# Side-chain replacements in a nanobody against a DUF1799 protein

The target was a DUF1799 domain-containing protein from Rhodobacterales.

Target sequence: MALEEADRSFGLWAENLPALEAFFAVSNQWRVSPVFGGPPLWLGLDYAACRAAWDSAGIVITPELWAGFQTVEAAAKDALNSR

Starting nanobody, numbered sequentially along the chain: QVQLVETGGGLVQPGGSLRLSCTASGFFFIPPYMRWVRQAPGKGLEWLSGIQVLIDSTTYADSVKGRFTISRDNAKNTLYLQMNSLQPDDTAVYFCAAEVLEFDLGHLSPELRDYWGQGTQVTVSS

The predicted pose of the binder on its target:
């Protein structure tokens, strides 16, 4: 039970790691909308800037990696906007 | 383990200056939001200043605007609070706090968690 659960989690983690690495490489490229008297509204990452950052880092974005990256971006955006 | 350690507190005369430091460690992803909060003797917590790290945007409470400056050194993972024109009513324990995006193992669904340091004492007295 615990060993099987840990093994499955490690496999999912390794499967998701490329998307997380792509996301971390561009974590400073957020678009925002100012909100009076509060934290900004996080709109998503600037994809043109992300491309420049990935190119510089030598990260090749395949269709599969792109889909994983967008999943991470959406989840991070929801977390950032929940405060 | 996420850890925040404040340093730089002490005794200073009215009108003086101090710079507080908060060194952060134990996170994989840079904290999106960091801030300074103080607690004066017998009082509640007072938010002073915050920085949205991902967009380098700073905000200040009216009580410290113009006297205090928040900044961050990304290379050292250190948050600073420069305090000028200190007055006796600035006497307090000063805390550093950070909101950290933490990713669950095997999932692409991060959670935003809040961490606090233990604080550093600042005393402004003649």
């Amino acid at each position: 039970m615990a060993l099987e659960e840990a093994d499955r989690s490690f496999g999912l983690w390794a499967e998701n790691l490329p998307a997380l690495e792509a996301f971390f490489a561009v974590s400073n490229q957020w678009r925002v909308s100012p909100v009076f008297g509060g934290p900004p509204l996080w709109l998503g990452l600037d994809y043109a800037a992300c491309r420049a950052a990935w190119d510089s880092a030598g990260i090749v974005i395949t269709p599969e990696l792109w889909a994983g990256f967008q999943t991470v971006e959406a989840a991070a955006k929801d977390a950032l906007n929940s405060r | 383990q996420v850890q925040l350690v404040e340093t730089g507190g002490g005794l200073v005369q009215p009108g003086g200056s101090l710079r507080l430091s908060c060194t952060a460690s134990g996170f994989f992803f840079i904290p999106p939001y960091m801030r300074w909060v103080r607690q004066a003797p017998g009082k509640g917590l007072e938010w002073l200043s915050g920085i949205q790290v991902l967009i380098d945007s700073t905000t200040y409470a009216d009580s410290v605007k113009g006297r205090f400056t928040i900044s961050r050194d990304n290379a050292k993972n250190t948050l600073y609070l420069q305090m000028n024109s200190l007055q006796p009513d600035d006497t307090a324990v000063y805390f550093c706090a950070a909101e950290v995006l933490e990713f669950d193992l095997g999932h692409l669904s991060p959670e935003l968690r809040d961490y606090w340091g233990q604080g550093t004492q600042v005393t402004v007295s003649s």

All structures here were computed, so read every effect on binding as a prediction rather than a measurement.

## Step 1: Q52E

With Q52E, predicted affinity went up. In the nanobody's CDR2 loop, Q52 had rested against target P40. Glutamate, similar in shape but negatively charged, kept that contact and added a salt bridge to target R83, the likely source of the gain. Binder L105 also gained a backbone hydrogen bond to target N16. This variant became the template, the best design so far and the basis for the next replacement.

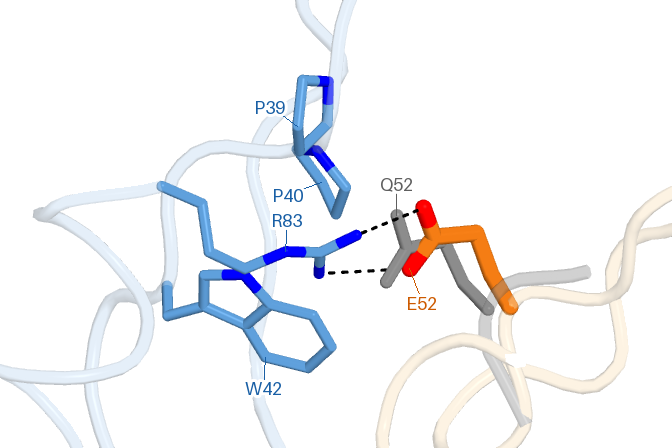
Q52E, with the old side chain in gray, the new one in orange, and target P39, P40, W42 and R83 in blue. The close-ups each come from a single predicted structure, whose polar contacts are dashed; the description keeps to bonds found in a majority of the models.

## Step 2: I30K+L101T

The I30K+L101T variant was predicted to bind far less strongly than the template. I30 in CDR1 had lain against target F23 and F24, and L101 in CDR3 against target L80. The variant could not be placed reliably, so its contacts were unknown. Charged or polar groups plausibly suited these oily surfaces poorly, but neither replacement could be blamed individually. Both were dropped.

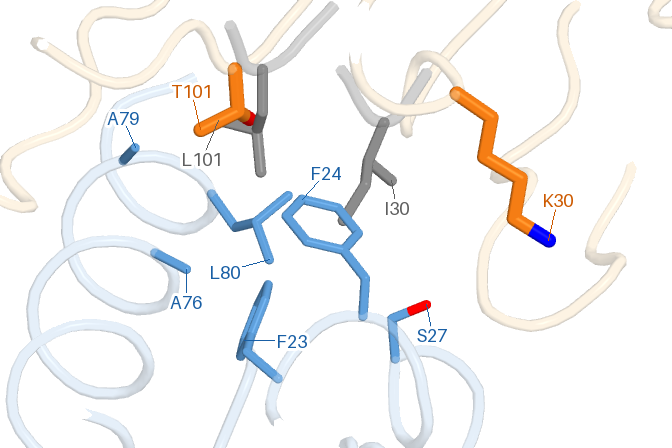
I30K+L101T with target F23, F24, S27, A76, A79 and L80.

## Step 3: Y33R

Here Y33R was examined, and it diminished predicted binding. Y33 in CDR1 had only grazed target R83. Arginine brought a second positive charge close to that residue, and the salt bridge from binder E52 disappeared. Repulsion between like charges was a likely contributor, and the template kept its tyrosine.

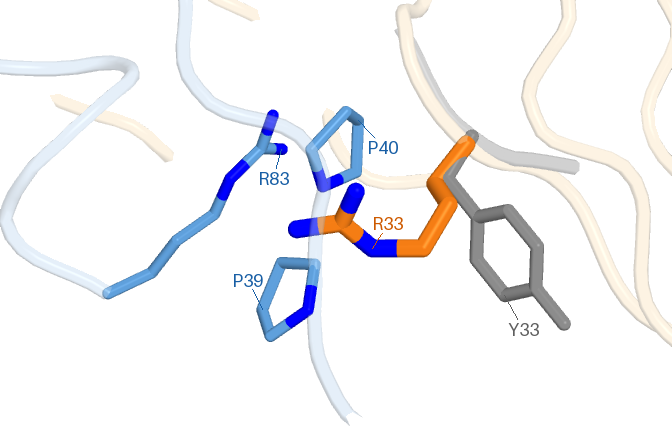
Y33R beside target P39, P40 and R83.

## Step 4: G106Y

Computed affinity went down with G106Y. In the template, this CDR3 glycine lightly brushed target L12, W13 and N16. Tyrosine lay against target S9 and W13 and made a backbone hydrogen bond to N16, so the contacts did not explain the loss. Glycine permits backbone shapes that other residues resist, and the loop may have needed that freedom. G106 stayed.

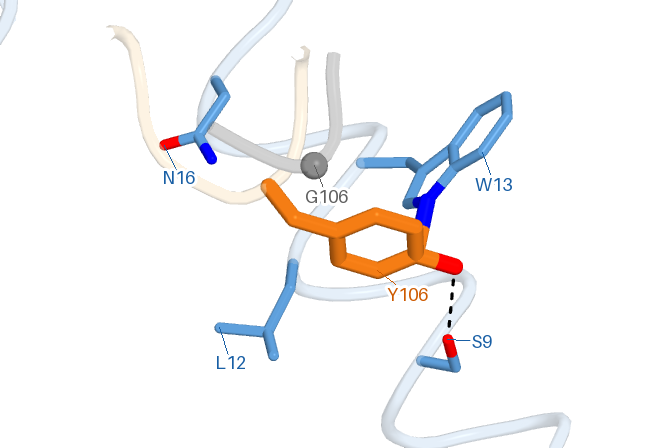
G106Y with target S9, L12, W13 and N16.

## Step 5: Y33D

The Y33D variant was expected to bind far less strongly and was set aside. Binder Y33 had sat at the edge of target R83, but with aspartate no dependable model of the complex emerged. Since both charges fared badly here, the tyrosine ring may have provided structural support. A nearby arginine did not guarantee that an acid would help.

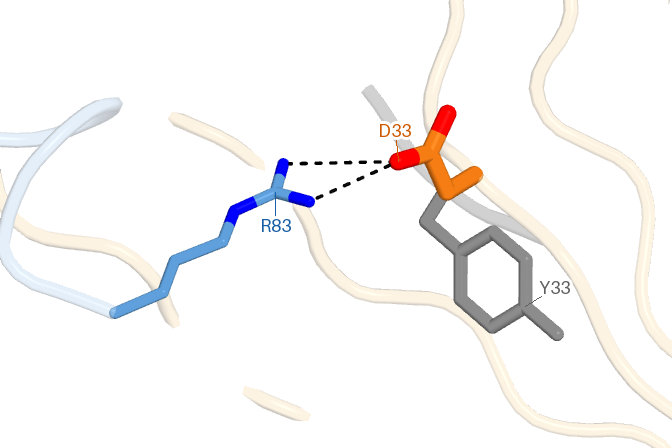
Y33D and target R83.

## Step 6: H107S+P110A

H107S+P110A was examined next, and the pair enhanced predicted binding. In CDR3, H107 had skimmed target N16, whereas serine made no lasting contact. Binder P110 had met the helical target residues A75 and A76, whereas alanine met only A75. These thinner contacts did not account for the gain. Smaller residues may have let the loop settle more comfortably, though their effects could not be separated. Both entered the template.

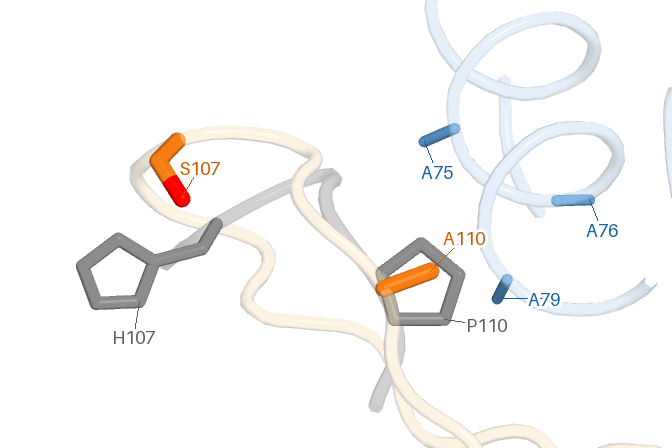
H107S+P110A with target A75, A76 and A79.

## Step 7: L108I

For L108I, modeled affinity fell. At this CDR3 position, leucine and isoleucine touched the same helical target residues, N16, T71 and V72, leaving no obvious cause. Isoleucine branches closer to the backbone, so it may have fitted the site less well despite its equal size. Leucine was retained.

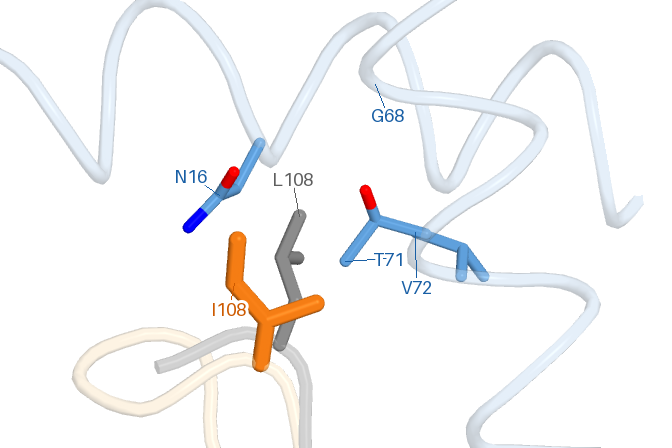
L108I among target N16, G68, T71 and V72.

## Step 8: F29W

The F29W variant was predicted to bind less strongly. F29 in CDR1 had nestled against target F23, F24 and S27, while tryptophan reached only F24. Both side chains are aromatic, but the larger double ring probably could not sit where the phenyl ring had. The template was unchanged.

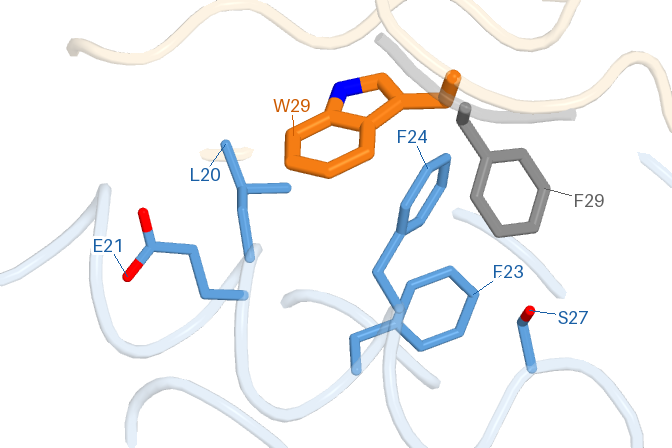
F29W with target L20, E21, F23, F24 and S27.

## Step 9: L54A

This step examined L54A, which enhanced computed binding. L54 in CDR2 had contacted target S27, W30 and W42, and alanine instead touched V32 and W42 on the target's strands. Binder I55 lost its contact with W42, but binder F29 now reached target W30, W42 and L80.

Trimming the leucine apparently made room for the phenylalanine to settle into this hydrophobic patch, an example of how a replacement can act through another residue. L54A was carried forward.

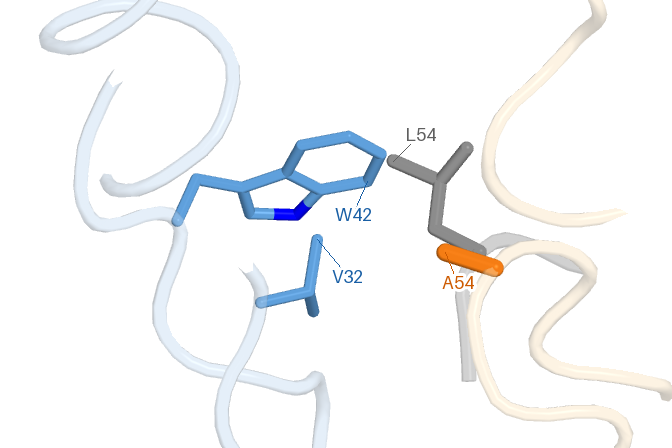
L54A with target V32 and W42, the old binder overlaid on the new pose.

## Step 10: P32W

Predicted affinity stayed about level with P32W. P32 in CDR1 had touched target L80, and tryptophan added target W30 and W42. The rest of the loop rearranged its contacts: binder F28 moved from target F24 to L20, binder I30 gained target F23 and F24, and binder F29 lost target F23 and S27. Gains and losses seemed to cancel, and proline remained.

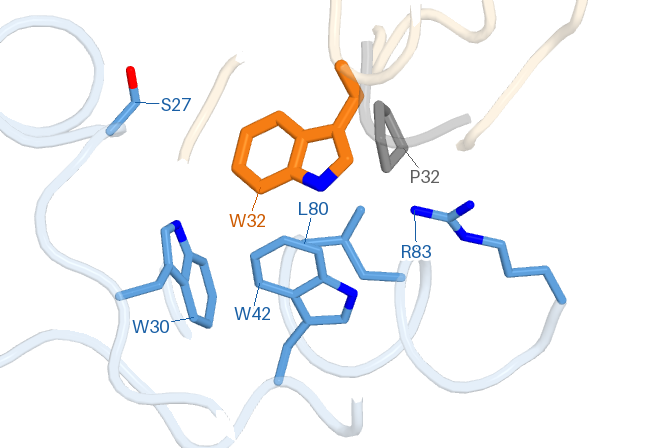
P32W with target S27, W30, W42, L80 and R83.

## Step 11: E52Y+S109N

The E52Y+S109N variant was expected to bind far less strongly. Tyrosine preserved the packing of binder E52 against target P39 and P40 but reduced the R83 salt bridge to a hydrogen bond. In CDR3, S109 had scarcely reached target A75, and asparagine found no stable partner.

Binder F29 also gave up target W30, W42 and L80 for F24, while binder I55 gained target V32. The lost charge pair and aromatic packing probably mattered, although neither replacement was tested alone. Neither was kept.

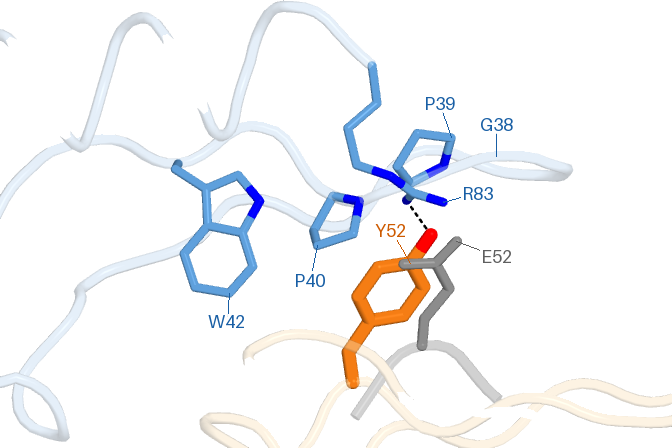
E52Y with target G38, P39, P40, W42 and R83.

## Step 12: L105W

When L105W was examined, predicted binding was greatly diminished. L105 in CDR3 had lain along helical target residues W13, N16 and L17, with a backbone hydrogen bond to N16. Tryptophan traded L17 for target L20 and lost that bond. Binder G106 lost its own bond to N16, and binder L108 came away from target L20 and V72. The bulky ring seemed to unseat this stretch of loop, so leucine stayed.

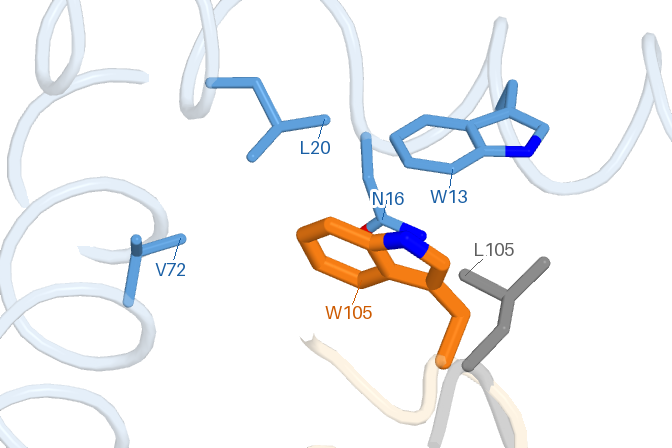
L105W with target W13, N16, L20 and V72, the old binder superimposed on the new pose.

## Step 13: L108Y

With L108Y, computed affinity dropped. Binder L108 had spanned target N16, L20, T71 and V72, but tyrosine held only T71. Binder L105 shifted from target L17 to L20, and binder G106 lost its hydrogen bond to target N16. Together with L108I, this suggested a site sensitive to both shape and size. L108 remained in the template.

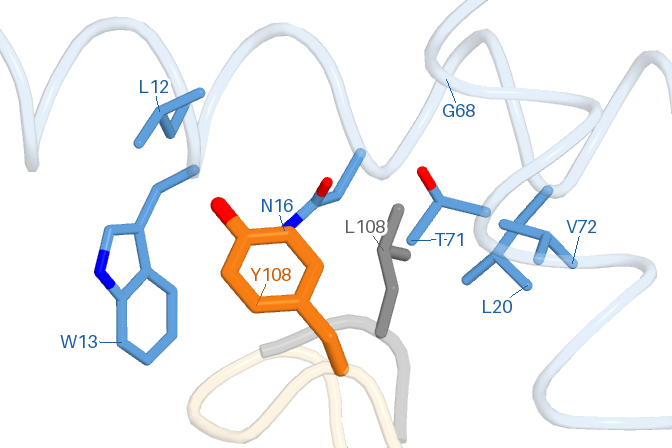
L108Y among target L12, W13, N16, L20, G68, T71 and V72.

## Step 14: F28V

The F28V variant was predicted to bind about as strongly as the template. Phenylalanine and valine at this CDR1 position both leaned on target F24. A modest hydrophobic side chain apparently sufficed, with no need for a ring. The replacement was not adopted.

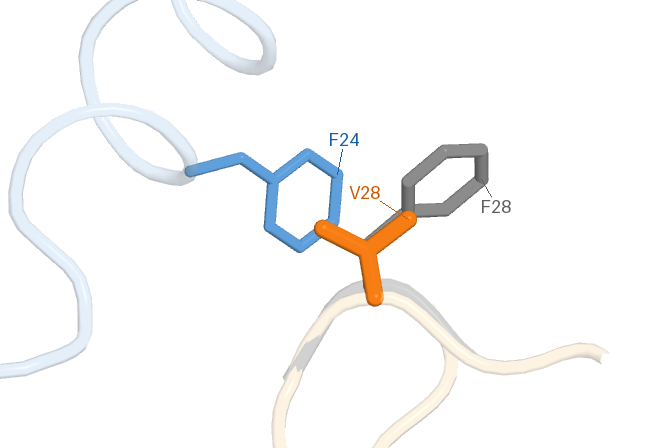
F28V beside target F24.

## Step 15: F29S

Here F29S was examined, and modeled binding was diminished. Binder F29 had linked target F23, S27, W30, W42 and L80, whereas serine made only a glancing contact with S27. A small polar group presumably left this largely hydrophobic space unfilled. Phenylalanine, now favored over both a larger and a smaller residue, was retained.

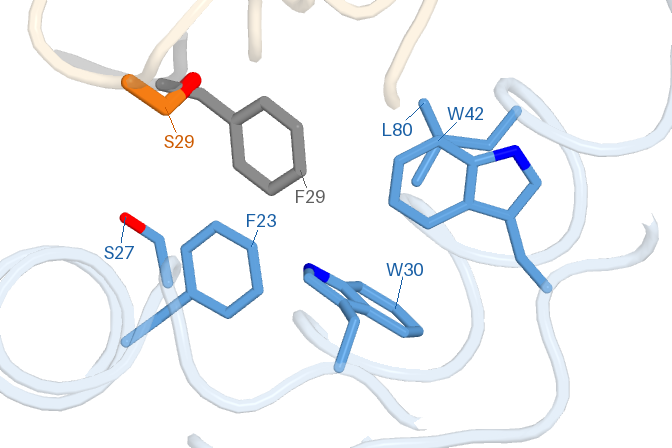
F29S with target F23, S27, W30, W42 and L80.

## Step 16: Y33A+I55M

Predicted affinity declined with Y33A+I55M. In this template, binder Y33 pressed against target R83, which alanine hardly reached. In CDR2, methionine kept the contacts of I55 with target P34 and P40 and added V32. Losing the ring was a plausible cause, given the other results at position 33, but a cost from methionine could not be excluded. The pair was discarded.

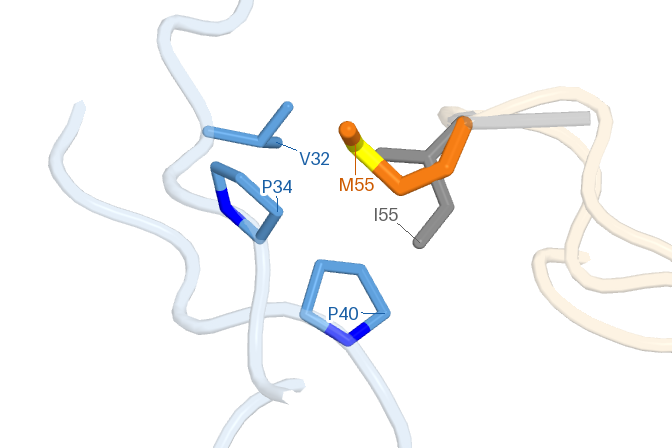
I55M with target V32, P34 and P40.

## Step 17: E52S

The E52S variant was expected to bind less strongly. Glutamate had contacted target P39 and P40 and paired with R83, while serine touched target P40 and W42 without a salt bridge. Binder F29 left target W30 and W42 for F24, which binder F28 released, and binder Y33 picked up target G38 and P39. The charge pair may therefore have helped position CDR1 as well. E52 stayed.

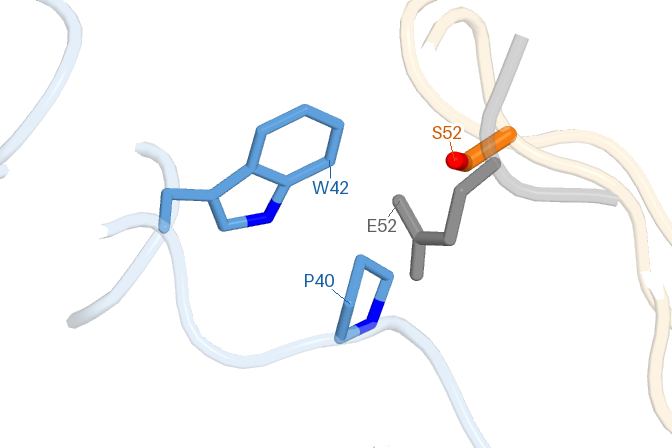
E52S with target P40 and W42, the old binder laid over the new pose.

## Step 18: S107N

S107N was examined and left predicted binding essentially unaffected. Both serine and asparagine at this CDR3 position only brushed target N16, although binder L105 gained a contact with target L20. A side chain so marginal to the interface could apparently be either small polar residue. The template kept serine.

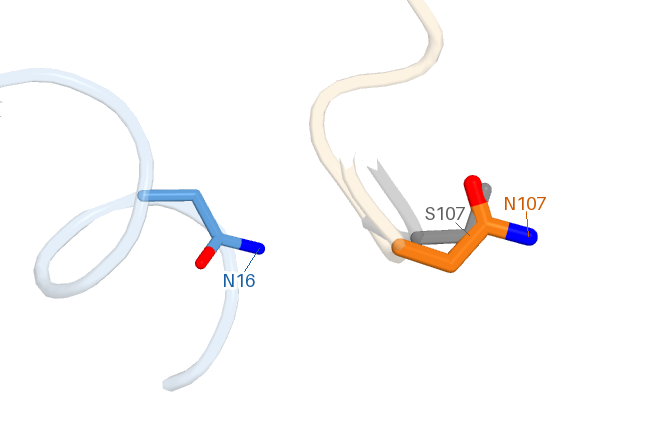
S107N beside target N16.

## Step 19: E52I

For E52I, computed affinity fell sharply. Like serine, isoleucine touched target P40 and W42 and lost both the P39 contact and the salt bridge to R83. Binder I55 gained target V32, but binder F29 lost target F23, S27 and W30. Hydrophobic bulk seemed a poor substitute for the charge, and the replacement was rejected.

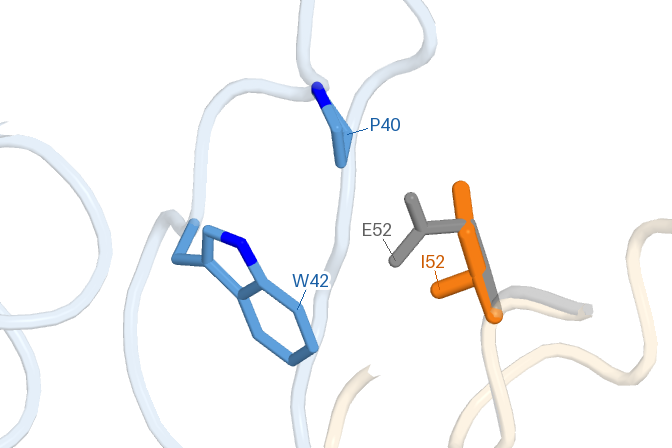
E52I with target P40 and W42, the old binder overlaid on the new pose.

## The best design: Q52E+L54A+H107S+P110A

The best design in the series carried Q52E+L54A+H107S+P110A. It was predicted to bind far more strongly than the starting nanobody, and its interface was modeled with confidence.

Final sequence: QVQLVETGGGLVQPGGSLRLSCTASGFFFIPPYMRWVRQAPGKGLEWLSGIEVAIDSTTYADSVKGRFTISRDNAKNTLYLQMNSLQPDDTAVYFCAAEVLEFDLGSLSAELRDYWGQGTQVTVSS

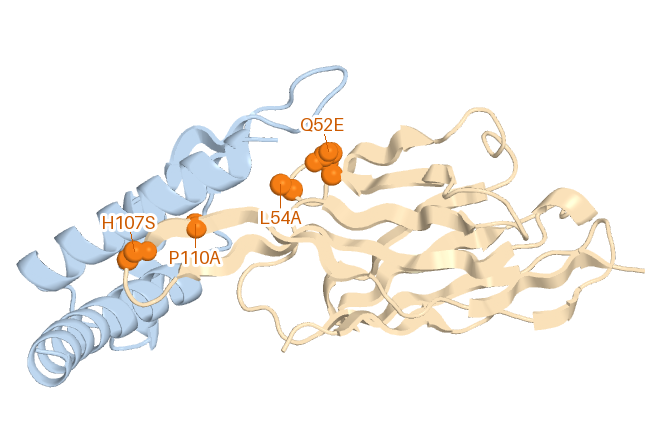
The whole final complex, with the target in pale blue, the binder in pale orange and the side chains that differ from the start as orange spheres.

## What this target wants from a binder

The predictions favored well-fitted hydrophobic side chains alongside acidic partners for target R83. Glutamate at binder position 52 outranked every alternative tried. Binder E99 also formed a salt bridge to R83, and binder F103 and L112 supplied further packing, though these three were never varied.

On the target's helices, the models preferred leucine at binder positions 105 and 108 and glycine at 106, with backbone hydrogen bonds to target N16. For the aromatic patch around target F23, W30 and W42, they favored phenylalanine at binder position 29, with a small alanine at 54 apparently leaving it room. Binder S107 and A110 were favored as a pair, while valine at 28, tryptophan at 32 and asparagine at 107 were each tolerated.

The predictions argued against removing the binder's charge at 52, putting either charge in place of Y33, making I30 and L101 polar together, or resizing F29. They also disfavored isoleucine at 108 and large aromatic rings at 105, 106 and 108, where fit appeared to matter more than bulk.